# Substitutions in a minibinder against a Saccharibacteria DNA methyltransferase

This site on a DNA methyltransferase from a Candidatus Saccharibacteria bacterium posed a mixed chemical problem. Built mostly from loops, it presented hydrophobic side chains to cover, backbone groups to hydrogen-bond, and acidic and basic residues close together. All structures and binding outcomes described here were computed, and none was measured.

Target sequence: MKKKYQIIYADPPWEVMAGSKQGRKDGDSERSLPLTYPTMSLDEIKSLNVRDIADKNCVLFLWTINKYLEQSYEVARSWGFKPSTMLVWDKTPKGIGLGGTFTLANEYLLFCRKGKVTAEKRVKGNHWHFPREKHSKKPDFFRSMIVDTFGDIPRVELFARERHEGWDVWGNEVECTAELGSAV

Starting binder sequence: LTVEEAHAEFPEVSKEDLQQLIDFVRKEIEDGNSAYDIARELAIMGMESARDKMLFDFVYLRLQ

The two are predicted to dock like this:
């Protein structure tokens, strides 16, 4: 029997810098070797069986980036959640401005609901400033804020890179304590 | 990897921009970040084109 969660916290490996799969054509003088990354396409992310591990009353916190703001709503809905509020991690500004009009730095955490979940307290604000951490780690503040807000209830981190007390984990970079069935 | 070597391969990118990218990627590697983690951060900052991919791959592989 599969465990059900009332809090789901996810940081999918969104596809970035996909470029040309075949490199440049027609005699282009390309001298870089293409790197490949362990990413998931939008369709692969949407197809995850997150719905099967969500309790009838559940909140979802879904990390996304500017490129995938619209698509994060699609993902949340495909997992059975109704998007509610976009939260913002205001990272220390220092973008290298390679041709962009704006130097971007923020990451976004989409808060979503399923069923009847009530917060134990209100949270002031929807954006927080934290500097980047090594290893592309998200600030520990967000896990703490989620638990403070909704309580010590069954919770899982998807695409986790390490274990954290009180959280089940699933991901390629951690020894899993949760099961997430493959799409069939 | 020098800015001059990178500019020889990507002459359409200014040396100032190339130096910024090289310095950034070098620091990221020193901090133990994976190629994906670095690419994701650059994408957050707005690098997404096919040329941006080629440039990042070139710089990263030469700084390994």
């Amino acid at each position: 029997m599969k465990k059900k969660y009332q809090i789901i916290y996810a940081d999918p490996p969104w596809e970035v810098m996909a470029g040309s799969k075949q490199g440049r054509k027609d005699g282009d003088s390309e001298r870089s070797l293409p790197l490949t990354y362990p990413t998931m396409s939008l369709d692969e992310i949407k197809s995850l069986n997150v719905r099967d591990i969500a309790d009838k009353n559940c909140v979802l916190f879904l990390w996304t980036i500017n490129k995938y703001l619209e698509q994060s709503y699609e993902v949340a809905r495909s997992w059975g959640f109704k998007p509610s509020t976009m939260l913002v991690w205001d990272k220390t500004p220092k973008g290298i401005g390679l041709g962009g009009t704006f130097t971007l730095a923020n990451e976004y955490l989409l808060f979503c609901r399923k069923g009847k979940v009530t917060a134990e307290k209100r949270v002031k604000g929807n954006h927080w400033h934290f500097p980047r951490e090594k290893h592309s780690k998200k600030p520990d503040f967000f896990r703490s804020m989620i638990v403070d807000t909704f309580g010590d209830i069954p919770r899982v981190e998807l695409f986790a890179r390490e274990r954290h007390e009180g959280w089940d984990v699933w991901g390629n970079e951690v020894e899993c304590t949760a099961e997430l069935g493959s799409a069939v | 990897l020098t800015v001059e070597e990178a500019h020889a391969e990507f002459p359409e990118v200014s040396k100032e921009d190339l130096q910024q990218l090289i310095d950034f990627v070098r620091k990221e590697i020193e901090d133990g970040n994976s190629a994906y983690d670095i690419a994701r951060e650059l994408a957050i900052m707005g690098m997404e084109s096919a040329r941006d991919k080629m440039l990042f791959d070139f710089v990263y592989l030469r700084l390994q």

The 64-residue binder laid helix 3 across the site, with helices 2 and 4 engaging the surrounding loops. Each design was made from the current lead, the best design up to that point.

Design 1. In the modelled complex, Glu28Asp+Met45Gln was an affinity-enhancing change and became the current lead. The shorter acid at binder position 28 kept its salt bridge to target Arg132. In helix 3, glutamine lay against target Gly95 as methionine had, but its amide added a hydrogen bond to the backbone of target Ile96. Either substitution could have supplied the gain.

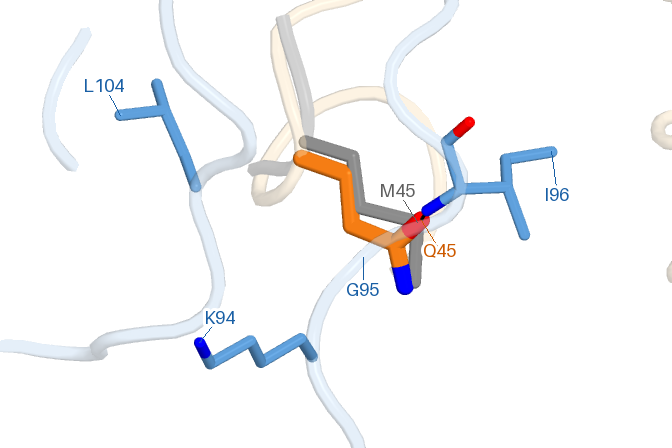
Met45Gln beside target Lys94, Gly95, Ile96 and Leu104, with the old side chain gray, the new one orange and target residues blue. Here and below, any dashes link polar atoms that lie close in one sampled model; the discussion ignores those that don't recur across predictions.

Design 2. Benchmarked against the current lead, Gln20Gly+Ser49Val ranked far lower for predicted binding. Binder Gln20 and Ser49 had only grazed target Ile96 and Met17, respectively. Glycine remained marginal and valine found no lasting partner, so the local contacts explained little. Glycine may have destabilized helix 2, or branched valine may have strained its loop.

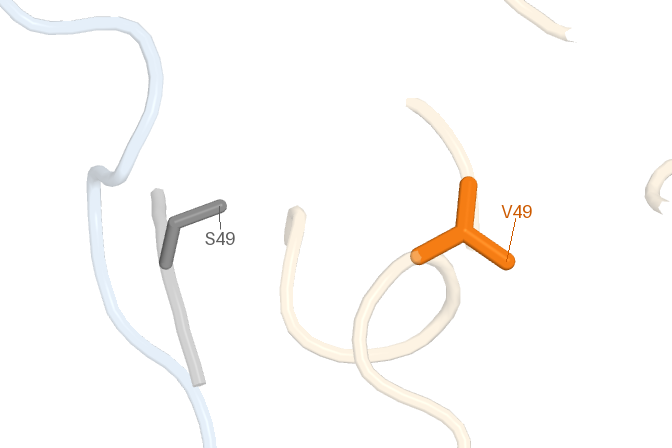
Ser49Val, with the old binder superimposed on the new pose and no target residue near enough to draw.

Design 3. With Leu21Ala+Ala43Arg, predicted affinity diminished sharply. Alanine in helix 2 gave up leucine's packing against target Leu98. In helix 3, binder Ala43 had rested on target Val16; arginine also reached Met17, Ile65 and the similarly charged Lys67. Binder Tyr36 and Arg40 lost their hydrogen bonds to the target backbone. Crowding, repulsion and lost hydrophobic contact were all plausible costs.

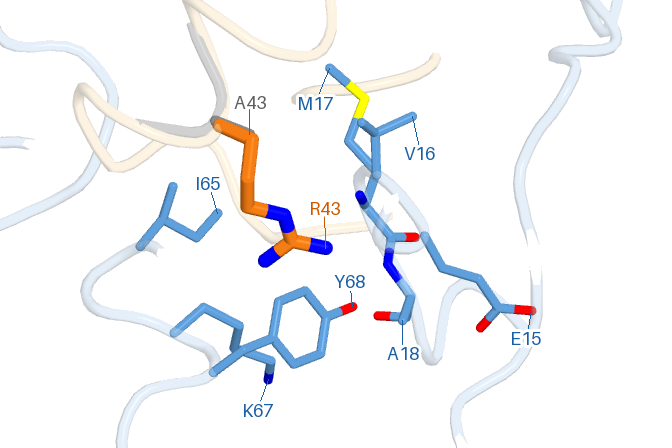
Ala43Arg with target Val16, Met17, Ile65, Lys67 and their neighbours.

Design 4. In terms of predicted binding, Glu9Leu+Asn33Tyr was an improvement, and both substitutions were carried forward. The binder's loop residue Asn33 had hydrogen-bonded to the backbone of target His135. Tyrosine instead spread across target Arg132, Lys134, His135 and Ser136, hydrogen-bonding to Arg132 and the Glu133 backbone. A broad ring with a polar tip seemed to suit this stretch. In helix 1, where glutamate had only brushed target Arg31, Leu9 made a backbone hydrogen bond to it and packed against target Glu30, so the credit could not be divided.

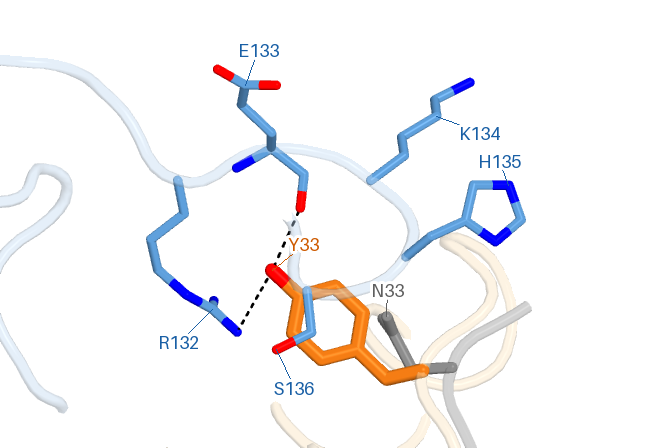
Asn33Tyr alongside target Arg132 through Ser136.

Design 5. With Asp23Asn+Asp31Asn, computed binding stayed about level, and the current lead was kept. Binder position 23 had no persistent partner either way. Asn31 preserved aspartate's packing against target Lys134 and its main-chain hydrogen bond with target His135. Neither interaction requires a charge, which probably explains the tolerance.

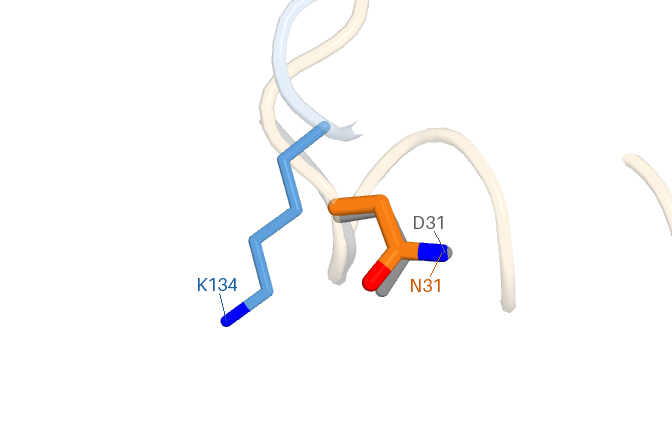
Asp31Asn next to target Lys134.

Design 6. For binding to the target, Asp28Ile+Tyr36Arg was predicted to be severely detrimental. Isoleucine removed the salt bridge to target Arg132. Binder Tyr36 had nestled among target Pro13, Val16, Tyr37, Pro38 and Thr39 while hydrogen-bonding to the Trp14 backbone. Of these partners arginine kept only Tyr37; it paired with target Glu173 but approached the positive Arg161, and the binder shifted. The new salt bridge apparently could not repay the combined losses.

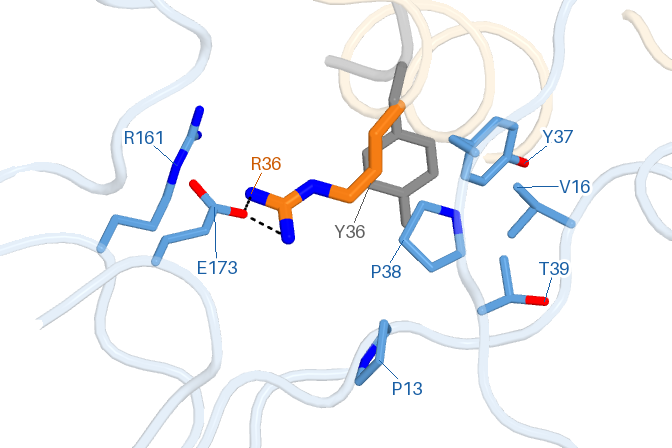
Tyr36Arg among target Pro13, Val16, Tyr37, Pro38, Thr39, Arg161 and Glu173.

Design 7. In the modelled complex, Gln45Met+Lys53Met was roughly affinity-neutral and was not adopted. Restoring binder Met45 removed the hydrogen bond to target Ile96. In helix 4, Met53 kept contact with target Met17, exchanged Tyr37 for Gly19, and lost lysine's bond to the Leu35 backbone. Either these bonds mattered little, or new contacts, including those of binder Gln20 and Leu21 with target Ile96, compensated.

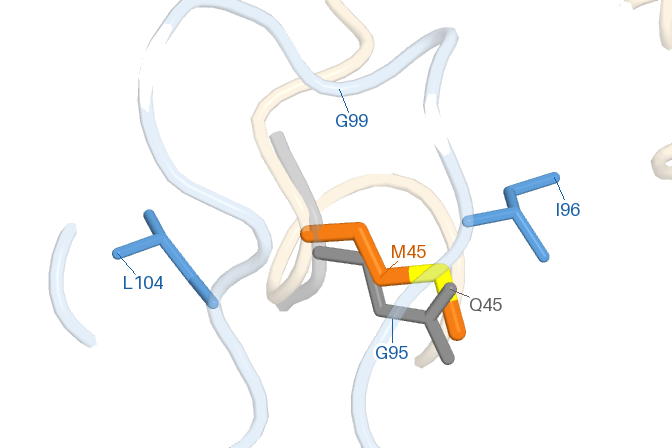
Gln45Met beside target Gly95, Ile96, Gly99 and Leu104.

Design 8. Against the current lead, Glu12Ala+Leu42Val ranked lower for predicted binding. Alanine erased a salt bridge from a binder loop to target Arg31. Valine retained leucine's contact with target Met17 and added Ile96, but its branching near the backbone is generally less suited to a helix. The cost may have come from the missing ion pair, a less stable helix 3, or both.

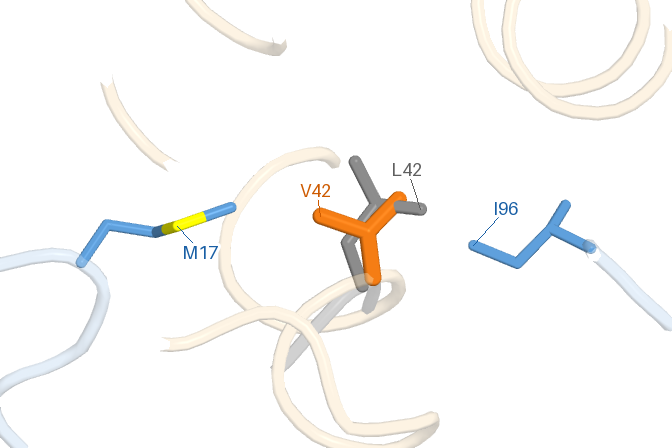
Leu42Val with target Met17 and Ile96.

Design 9. With Leu9Lys+Ala39Pro, expected affinity fell far below that of the current lead. Lysine formed a salt bridge with target Glu30 but lost the backbone hydrogen bond to Arg31. Proline kept alanine's contact with target Tyr37 and added Met17. However, proline lacks the amide hydrogen a helix relies on, and nearby binder Tyr36 and Arg40 both lost contacts, suggesting a distorted helix 3.

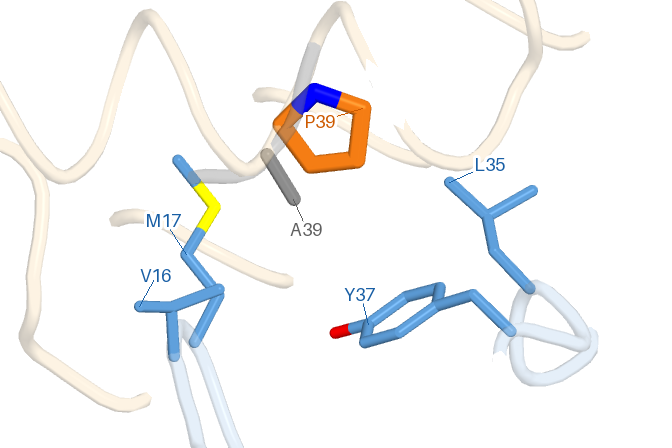
Ala39Pro near target Val16, Met17, Leu35 and Tyr37.

Design 10. In terms of modelled binding, Ala39Phe+Phe58Arg was a large step backward. Binder Phe39 reached target Val16 and Met17 as well as Tyr37, while binder Tyr36 lost Val16 and Arg40 lost its bond to target Pro12, as though the ring had displaced them. In helix 4, Arg58 traded phenylalanine's hydrophobic contact with target Leu33 for a hydrogen bond to the Glu30 backbone, another possible cost.

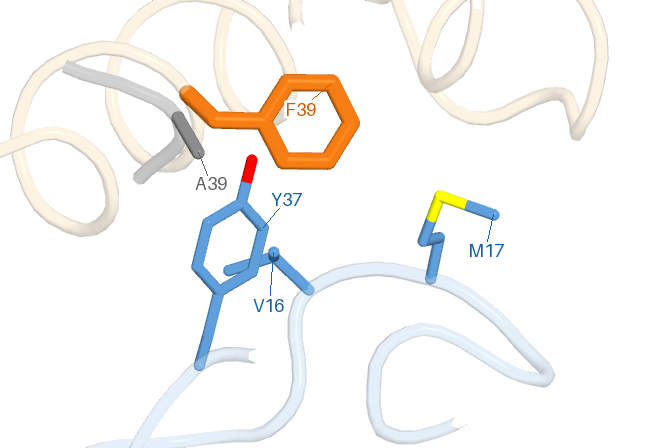
Ala39Phe with target Val16, Met17 and Tyr37.

Design 11. With Arg51Tyr+Leu61Thr, predicted binding went up, and this design became the current lead. Both positions lay in helix 4. Tyrosine, like arginine, only skimmed target Arg31, while threonine kept target Leu33 and relinquished Leu35. Binder Phe58 gained contact with Arg31. The contacts offered no clear explanation, though removing a positive charge near that target arginine may have helped.

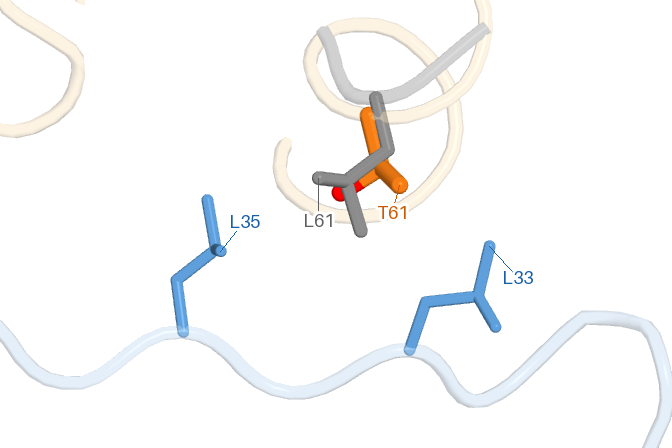
Leu61Thr beside target Leu33 and Leu35.

Design 12. For computed binding, Asp57Glu+Phe58Tyr was detrimental. Binder Glu57 retained aspartate's hydrogen bonds to target Tyr37 and the Leu35 backbone, and binder Tyr58 still lay against target Arg31 and Leu33. Nearby, however, binder Lys53 lost its own bond to Leu35. The longer acid may have disturbed this arrangement, although the added hydroxyl could also have been responsible.

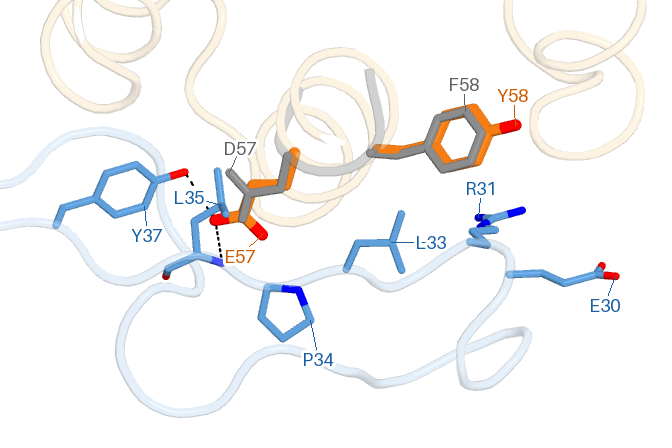
Asp57Glu+Phe58Tyr with target Glu30, Arg31, Leu33, Pro34, Leu35 and Tyr37.

Design 13. In the modelled complex, Gln20Met+Ala50Phe was a strongly affinity-reducing change. Both positions had scarcely reached the target. Methionine now met target Leu98, and phenylalanine in helix 4 met target Gly99 and Gly100. Meanwhile binder Phe24 and Asp31 lost their hold on target Arg132, Lys134 and His135. Added bulk on one side may have levered helix 2 away from the other.

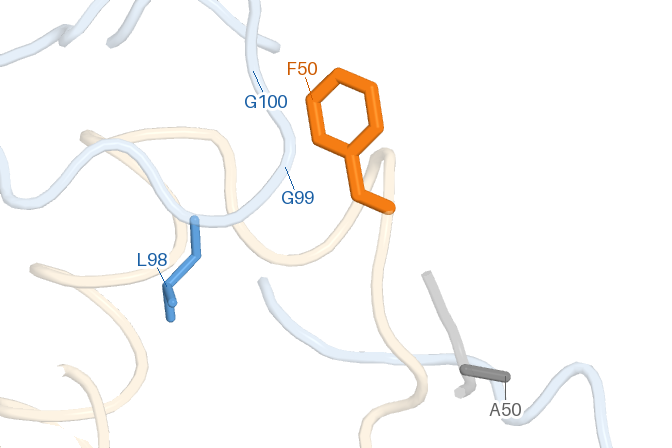
Ala50Phe near target Leu98, Gly99 and Gly100, with the old binder superimposed on the new pose.

Design 14. Compared with the current lead, Leu9Arg+Ser49Trp ranked much lower for predicted binding. Arginine abandoned leucine's contacts with target Glu30 and Arg31, pairing with the target's Asp28 near its positively charged Arg24. Tryptophan found no stable partner where serine had grazed target Met17, and binder Asp17 and Leu21 lost target Leu98. Either the new charge or a crowded binder loop could have been costly.

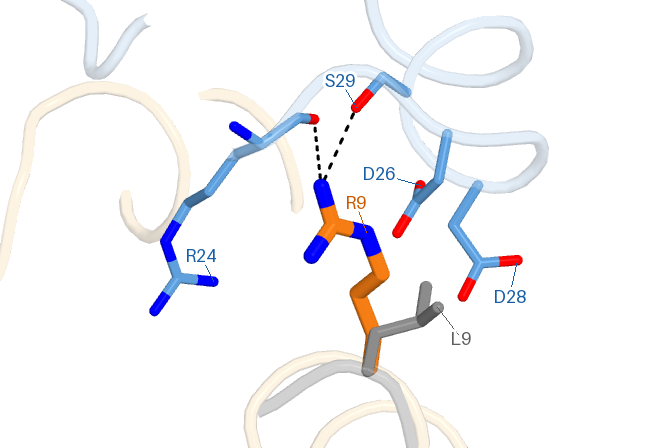
Leu9Arg near target Arg24, Asp26, Asp28 and Ser29, with the old binder superimposed on the new pose.

Design 15. With Met47Trp+Thr61Tyr, predicted affinity diminished. Tryptophan in the binder loop kept methionine's contact with target Leu98 and added Met17, while tyrosine, like threonine, touched target Leu33. Binder Tyr36, Ala39 and Asp57 each lost some packing, suggesting that the larger rings were accommodated at the expense of the existing fit.

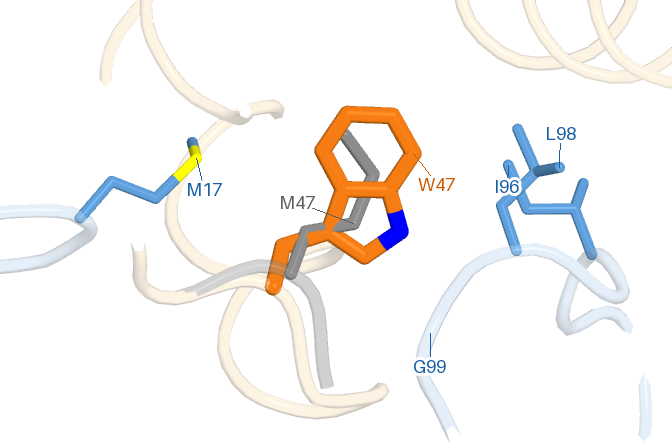
Met47Trp among target Met17, Ile96, Leu98 and Gly99.

The best design overall was design 11, predicted to bind far better than the start. It carried Glu9Leu+Glu28Asp+Asn33Tyr+Met45Gln+Arg51Tyr+Leu61Thr.

Final binder sequence: LTVEEAHALFPEVSKEDLQQLIDFVRKDIEDGYSAYDIARELAIQGMESAYDKMLFDFVYTRLQ

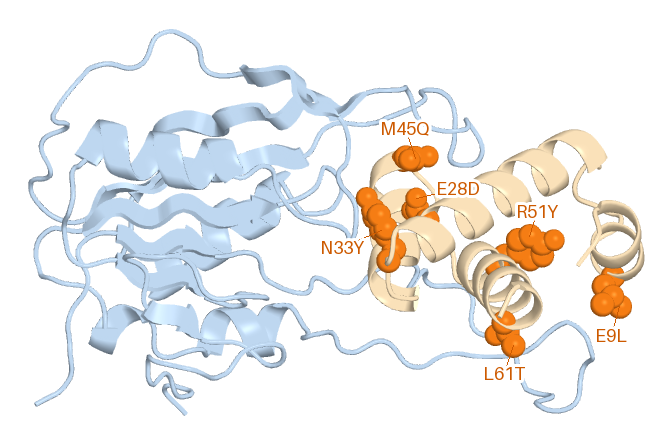
The final complex, with the target pale blue, the binder pale orange and side chains that differ from the start as orange spheres.

The predictions favored an interface centred on helix 3. There, binder Tyr36 supplied an aromatic ring near target Pro13 and Tyr37, and binder Ile44 covered target Ile65. Complementary charges joined binder Asp37 to target Arg161, binder Arg40 to target Asp11 and Glu107, and binder Glu41 to target Lys91 and Arg132. Among these binder residues only Tyr36 was varied, and because substitutions came in pairs, individual preferences remain inferences.

Around that core, the models favored small side chains at binder positions 39 and 43, aspartate at 28 and tyrosine at 33 for the target's Arg132 loop, and leucine at 21 for target Leu98. Binder Leu9, Glu12, Asp57 and Phe58 suited the target stretch from Glu30 to Tyr37, while positions 23, 31, 45 and 53 appeared more tolerant. The predictions argued against glycine or proline within the helices, positive charge at binder positions 9, 36, 43 and 58, and extra bulk that gained new contacts by disturbing established ones.